Substitutions in a minibinder against a Phytophthora DJ-1/PfpI domain protein

The target was a DJ-1/PfpI domain-containing protein from Phytophthora, possibly represented here by a single domain.

Target sequence: MSTVEGEPRAVMIPIADGTEEIEAIAVADVLTRGGMKVTLASVGRKLQNIVTMSQGTKVQGDIAIEACVDLSFDLIMCPGGPGAQHLHDSPELITMLQKQKHQGRYYGGICAAPAVVLLPHDLLDSGPATTYPTY

Starting binder, 80 residues: MFRFVIVIAGGGPLPRLRPSDDDDDDDDDERMVRLLIRAMIKYARIRGLKNFTIHVILYSDDDDDDDDDDDVTFDFNDYV

The predicted pose of the binder on its target:
């Protein structure tokens, strides 16, 4: 029995219309090259999980966020861009982020996502909201 | 100067990020954070930015009270 070659770390990156393409794809690319299993989860009930990102790039997610609610991830990383509002509005994503916090698992955000997604849902407990400058 | 913010929260105590970037002693959590920083550097370079700051905010689920040393800032200046 070998636990050293166990499952790779599982990462979910939620994506939506208006998501900053390069934030989502650069994280996916680098983490995959680092040996992690990255899942792109579409938000917004998009047909065939296809989202149109902030610069017009159409990207097909691996799975819909609604199908992820019972899955476990070692990290959920929220990209920025105007699409962060759709992430903020996704009850499934927020529930998953709250589970990460409750279970002591990692979650986070890039650029606008901490202020748009995490802070309004009380996912950052370290103190008052004044620790984040506006973008 | 462009500022990029990465927030990582949850988990146990997050790894301390060192300036040397020596990964001989990195655990899996520190390696994950360093890879995320690398992704942001890659993003900045695709954008053509030569001077930028990556502000990494690490939130712990511990009950440390008002200690806020979890903020780490990395300056990336190719030229002066």
């Amino acid at each position: 029995m070998s636990t050293v070659e166990g499952e790779p770390r599982a990462v979910m990156i939620p994506i939506a219309d208006g998501t900053e393409e390069i934030e989502a794809i650069a994280v996916a690319d680098v983490l995959t090259r680092g040996g992690m299993k990255v899942t792109l989860a579409s938000v917004g009930r998009k047909l065939q999980n296809i989202v149109t990102m902030s610069q017009g790039t159409k990207v097909q997610g691996d799975i819909a966020i609604e199908a992820c609610v019972d899955l476990s991830f070692d990290l959920i990383m929220c990209p920025g861009g105007p699409g962060a509002q759709h992430l903020h509005d996704s009850p499934e994503l927020i529930t998953m982020l709250q589970k990460q916090k409750h279970q002591g698992r990692y979650y986070g955000g890039i650029c606008a996502a901490p202020a748009v997604v995490l802070l309004p849902h009380d996912l950052l407990d370290s103190g008052p909201a004044t620790t984040y400058p506006t973008y | 100067m462009f500022r990029f913010v990465i927030v990582i929260a949850g988990g146990g105590p997050l790894p301390r990020l060192r300036p040397s970037d020596d990964d001989d002693d990195d655990d899996d959590d520190e390696r994950m954070v360093r890879l995320l920083i690398r992704a942001m550097i890659k993003y900045a370079r695709i954008r053509g930015l030569k001077n930028f700051t990556i502000h990494v905010i690490l939130y712990s689920d511990d009950d440390d009270d008002d200690d806020d040393d979890d903020d780490v800032t990395f300056d990336f200046n190719d030229y002066v």

The site comprised a target strand around Tyr106 to Ile110, neighbouring loops, and a helical face running from Ile22 to Gly34. The binder's first strand paired with the target strand, and its helix lay against the helical face. All structures and binding outcomes were computed, and none was measured. Substituted residues always belong to the binder.

Trial 1. Val5 was changed to Leu, Ala9 to Leu and Gly10 to Ala. Val5 and Ala9 had formed backbone hydrogen bonds with target Cys111 and Tyr107, respectively, while Gly10 grazed target Gly104 to Tyr107. The variant was predicted to bind less tightly than the starting design. It could not be placed reliably; added bulk may have disturbed the strand pairing.

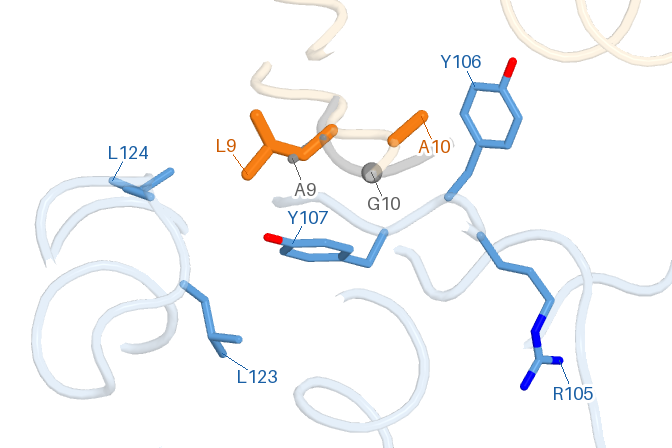
Ala9 to Leu and Gly10 to Ala near target Arg105, Tyr106 and Tyr107, with old side chains gray, new ones orange and target residues blue. These views use one predicted model apiece and draw its polar contacts as dashes; the description keeps to bonds found in a majority of the models.

Trial 2. Val5 to Leu was combined with Ala9 to Met, again at the positions paired with target Cys111 and Tyr107. Predicted affinity was lowered relative to the starting design. No dependable pose emerged, and the longer residue at 9 could not be separated from Leu5 as a cause.

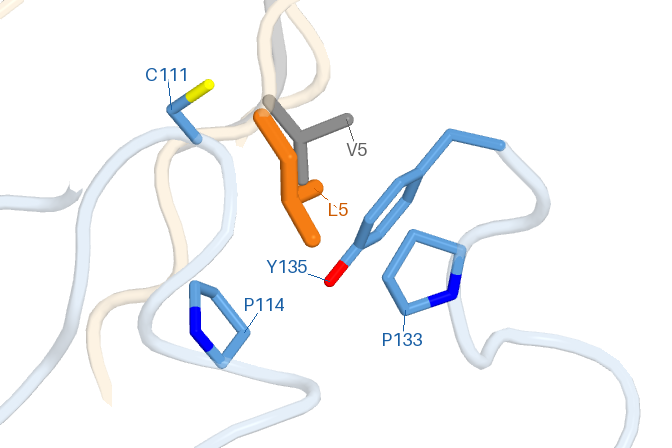
Val5 to Leu near target Cys111, Pro114 and Pro133.

Trial 3. Ile8, a strand residue lightly touching target Met77 and Tyr106 to Gly108, became Phe. Helix residue Asp28, which lay against target Arg9, became Gln. The model estimated that binding diminished. The pose was uncertain, but a crowded ring or the loss of negative charge near the arginine could have contributed.

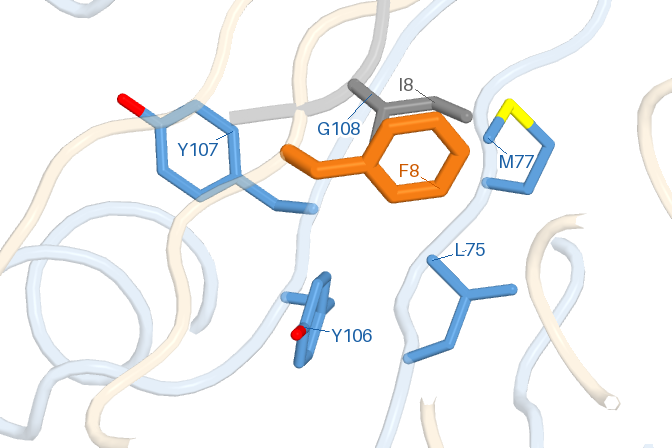
Ile8 to Phe near target Met77, Tyr106 and Gly108.

Trial 4. Leu35 to Ile altered a helix residue resting on target Val30 and Leu31, and Ile57 to Arg altered a second-strand residue resting on target Tyr132. This binder was expected to bind far more weakly than the starting design. Its placement was unresolved. Isoleucine suits helices less well than leucine, and arginine brought charge to a hydrophobic contact; either might have mattered.

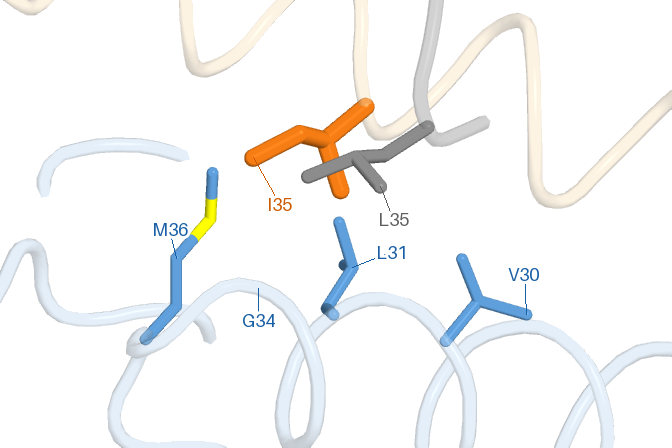
Leu35 to Ile near target Val30, Leu31 and Met36.

Trial 5. Leu36 became Phe, Ala39 became Arg and Tyr59 became Gly. Leu36 had contacted target Leu31, Leu75 and Met77, and Ala39 target Val27 and Val30. Tyr59 had touched target Leu124 and hydrogen-bonded to target Ser126 and Tyr132. Predicted binding was far less tight, and no reliable complex was obtained. The larger helix residues may have fitted poorly, while glycine removed the tyrosine side chain altogether.

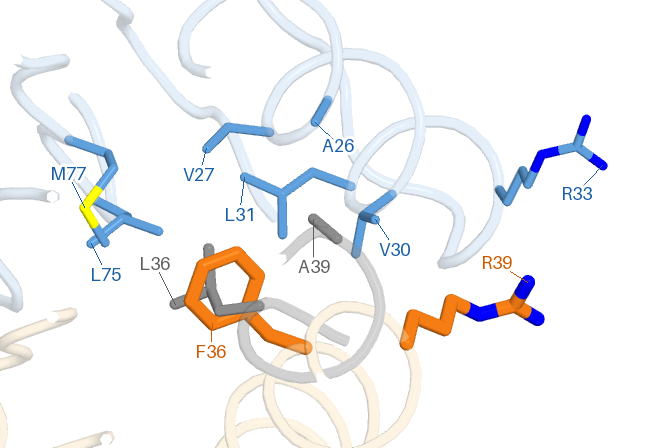
Leu36 to Phe and Ala39 to Arg near target Val27, Val30, Leu31 and Leu75.

Trial 6. Leu36 to Glu and Ala39 to Gly changed the same helix positions, which faced the target's hydrophobic patch around Val27, Leu31 and Leu75. Computed affinity fell sharply, and the pose was again uncertain. Burying a carboxylate is costly and glycine destabilizes helices. Together with trial 5, this suggested a need for nonpolar residues of about the original size.

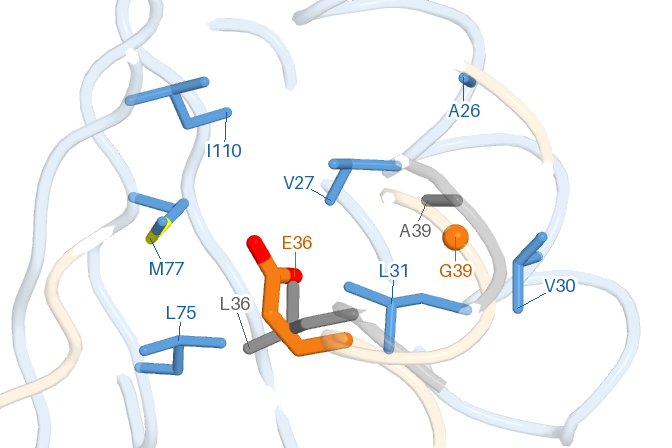
Leu36 to Glu and Ala39 to Gly near target Val27, Leu31, Leu75 and Met77.

Trial 7. Ile8 became Leu, Ala9 became Asp and Lys42 became His. Ile8 had brushed the target strand, Ala9 had paired with target Tyr107, and Lys42 had formed a salt bridge with target Asp29 near target Arg33. The model estimated diminished binding, so the starting design remained the best design so far. With no trustworthy pose, a charge against the tyrosine and a lost salt bridge were only candidate explanations.

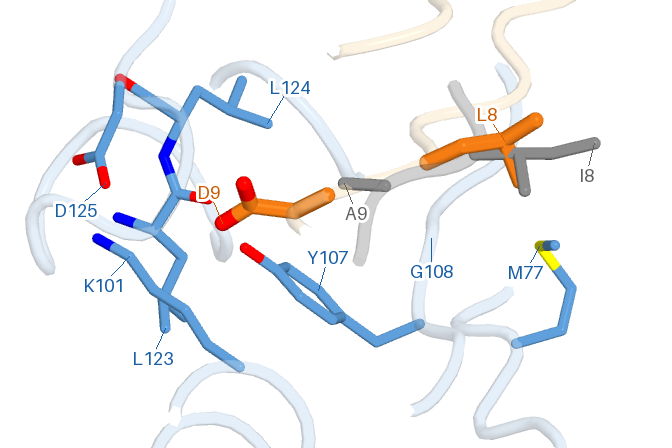
Ala9 to Asp and Ile8 to Leu near target Met77, Tyr107 and Leu124, with the variant laid onto the earlier design's pose.

Trial 8. Val7 to Ala shortened a residue that paired with target Gly109 and touched target Pro114, Leu124 and Tyr132. Asp61 to Pro replaced an acid close to target Asp125. This binder was predicted to bind more strongly, and both substitutions were kept. Ala7 retained the backbone bond and the Pro114 contact, Pro61 made no lasting contact, and binder Gly10 gained a backbone bond to target Arg105 as Gly11 lost its bond to target Gly104. Relief of charge repulsion or an easier strand fit could explain the gain.

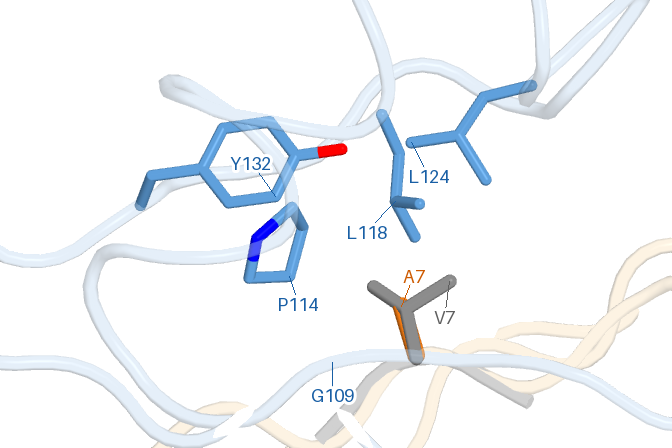
Val7 to Ala near target Gly109, Pro114, Leu124 and Tyr132.

Trial 9. Loop residue Gly12, marginally in contact with target Tyr106, became Pro. Leu35, lying on target Val30, Leu31 and Gly34, became Tyr. The variant was predicted to bind more tightly than the best design so far and replaced it. Pro12 rested on Tyr106 and hydrogen-bonded to it through the backbone, while Tyr35 also reached target Met36. A stiffer loop and broader hydrophobic coverage may both have helped.

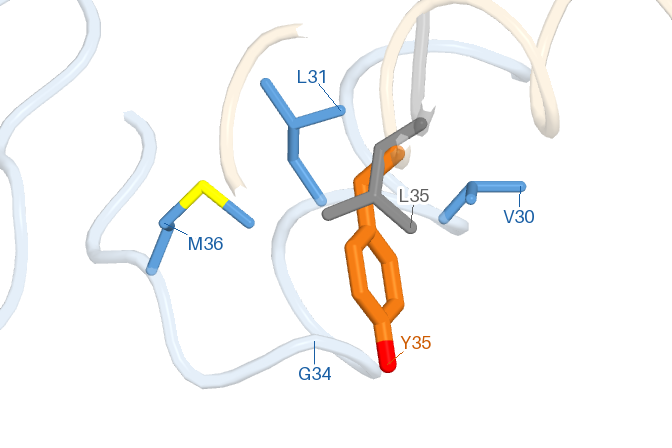
Leu35 to Tyr near target Val30, Leu31, Gly34 and Met36.

Trial 10. Tyr43 to Ile changed a helix residue touching target Ile22 and Glu23, and Asp69 to Val changed a third-strand residue without persistent target contact. Predicted affinity was raised, and both were carried forward. Ile43 added target Ala26 to its contacts, Val69 grazed target Pro128, and binder Arg47 gained a salt bridge with target Glu20. The smaller residue at 43 may have let the helix settle closer.

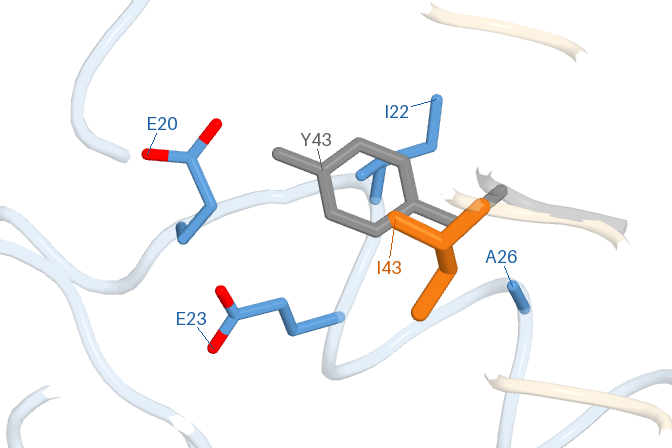
Tyr43 to Ile near target Glu20, Ile22, Glu23 and Ala26.

Trial 11. Val5 became Phe, Ile6 became Leu and Asp65 became Gly. Val5 had paired with target Cys111 and touched target Ala129 and Tyr132, Ile6 had touched target Met77, and Asp65 had no stable contact. The model estimated that binding was boosted, making this the best design so far. Phe5 kept the backbone bond and lay on target Pro128, Ala129 and Pro133, and Leu6 also reached target Ile110. Better nonpolar packing plausibly outweighed the new approach of binder Asp67 to target Asp125.

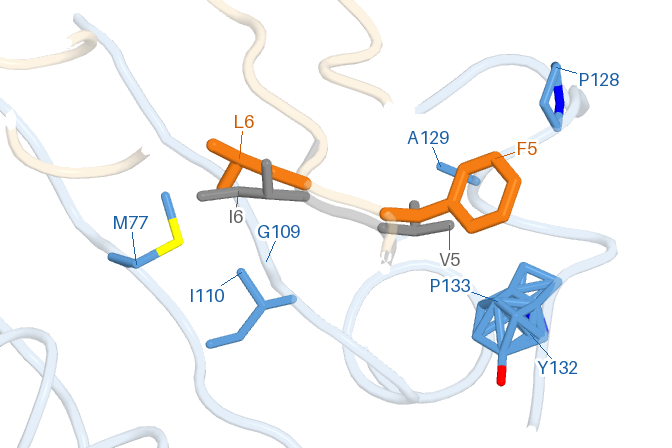
Val5 to Phe and Ile6 to Leu near target Met77, Ile110, Pro128 and Pro133.

Trial 12. Gly10, backbone-bonded to target Arg105, became Ala, and Gly11, which skimmed target Gly104 to Tyr106, became Val. This binder was expected to bind far more weakly than the best design so far. Ala10 touched target Tyr106 and Val11 paired with target Gly104, but the Arg105 bond disappeared, as did the hydrogen bond from binder Pro12 and the salt bridge from binder Lys42. The loop may have needed backbone angles that glycine adopts most easily.

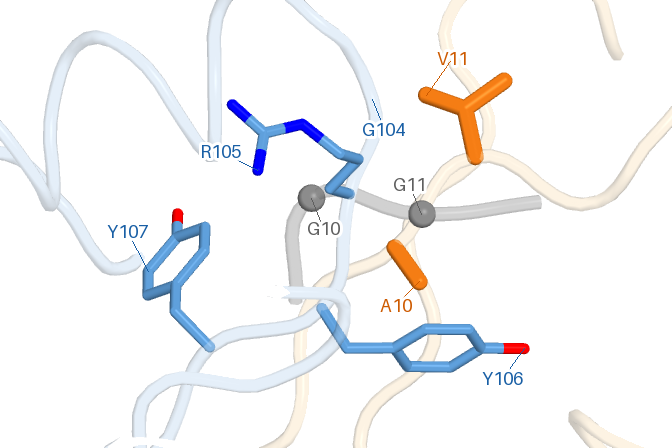
Gly10 to Ala and Gly11 to Val near target Gly104, Arg105 and Tyr106.

Trial 13. Leu6 to Glu replaced the residue on target Met77 and Ile110, and Asp64 to Pro replaced a loop residue without lasting contact. The variant was predicted to bind far less tightly. Glu6 touched target Pro114 instead, and the backbone bonds to target Cys111 and Arg105 were lost. A charge in this hydrophobic position probably unsettled the strand, although the proline's share was unknown.

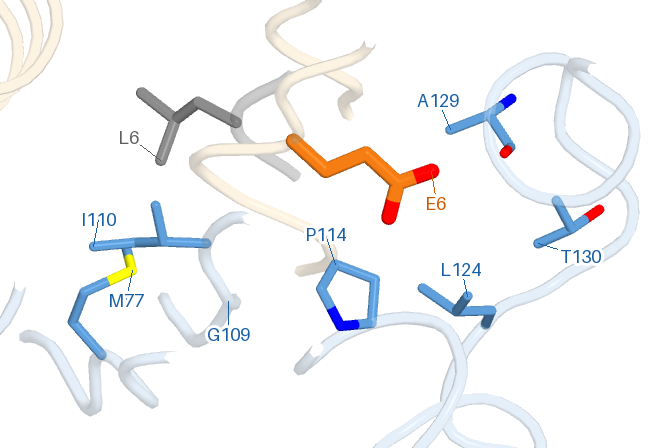
Leu6 to Glu near target Met77, Ile110 and Pro114.

Trial 14. Arg3 became Met, Ala7 became His and Pro12 became Val. Arg3 had grazed target Tyr135, Ala7 had met target Gly109 and Pro114, and Pro12 had rested on target Tyr106. Computed affinity was greatly lowered. The pose shifted: Met3 paired with target Cys111 and His7 with target Tyr107, formerly the partners of binder residues 5 and 9, while Val12 scarcely reached Tyr106. The strand had apparently slipped by two residues, perhaps because histidine did not fit the alanine's place.

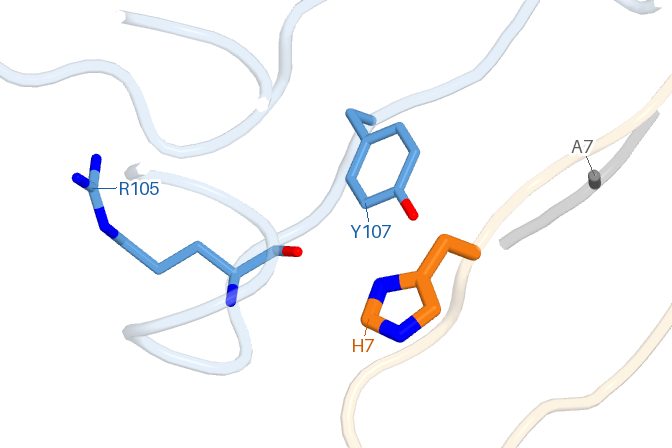
Ala7 to His near target Arg105 and Tyr107, with the old binder laid onto the new pose.

Trial 15. Ala9, which paired with and rested on target Tyr107, became Leu. Asp64 became Pro and Asp68 became Glu, neither having had a persistent contact. The model estimated diminished binding. Leu9 added target Leu124 to its contacts, but binder Leu6 left target Ile110 and binder Lys42 lost its salt bridge. The larger side chain may have gained locally at the expense of the overall fit.

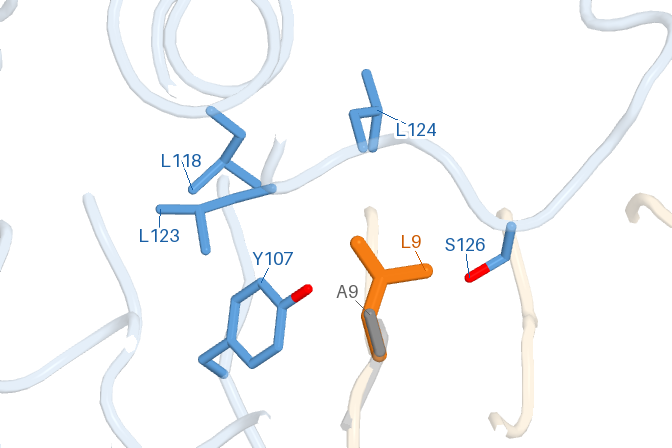
Ala9 to Leu near target Tyr107, Leu123 and Leu124.

Trial 16. Ala7 to Val and Ala9 to Leu enlarged the residues paired with target Gly109 and Tyr107. This binder was predicted to bind more weakly than the best design so far. Both backbone bonds survived, and Leu9 again reached target Leu124, which binder Tyr59 no longer touched. Crowding was a plausible cause: every variant replacing Ala9 fared worse, although none changed it alone.

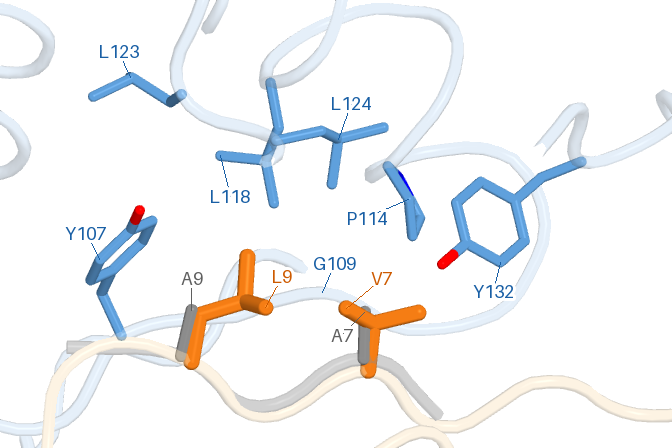
Ala7 to Val and Ala9 to Leu near target Tyr107, Gly109, Pro114 and Leu124.

The best design overall was that of trial 11, which accumulated the substitutions of trials 8 to 11. It had a confidently modelled interface and was predicted to bind far better than the start.

Final sequence: MFRFFLAIAGGPPLPRLRPSDDDDDDDDDERMVRYLIRAMIKIARIRGLKNFTIHVILYSPDDDGDDDVDDVTFDFNDYV

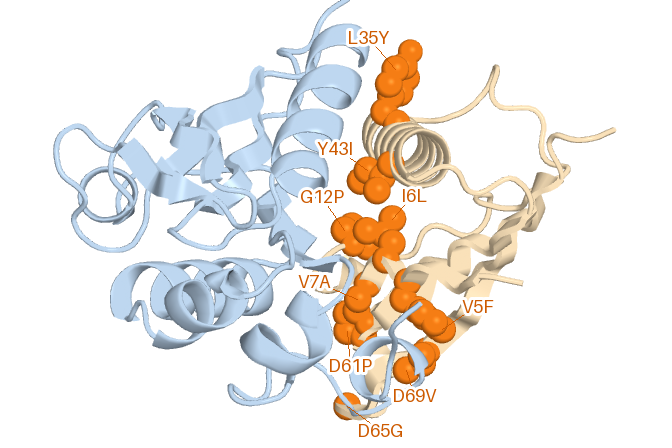
The final complex, with the target pale blue, the binder pale orange and side chains differing from the start as orange spheres.

The predictions favored a binder strand paired in register, with residues 5, 7, 9 and 10 bonded to the backbone of target Cys111, Gly109, Tyr107 and Arg105. Preferred side chains were aromatic at 5, aliphatic at 6 and small at 7 and 9, followed by glycines at 10 and 11 and proline at 12 against target Tyr106. On the binder helix, Met32, Tyr35, Leu36, Ala39, Met40 and Ile43 covered the hydrophobic surface, flanked by salt bridges from Asp28 and Asp29 to target Arg9, Lys42 to target Asp29, and Arg47 to target Glu20 and Glu23. Binder Ile57 and Tyr59 added nonpolar contacts near target Pro128 and Leu124. Because substitutions came in groups, these preferences remained inferences. The predictions disfavored variants with charge at binder positions 6, 9, 36, 39 or 57, extra bulk at 7 or 9, or replacement of the glycines at 10 and 11.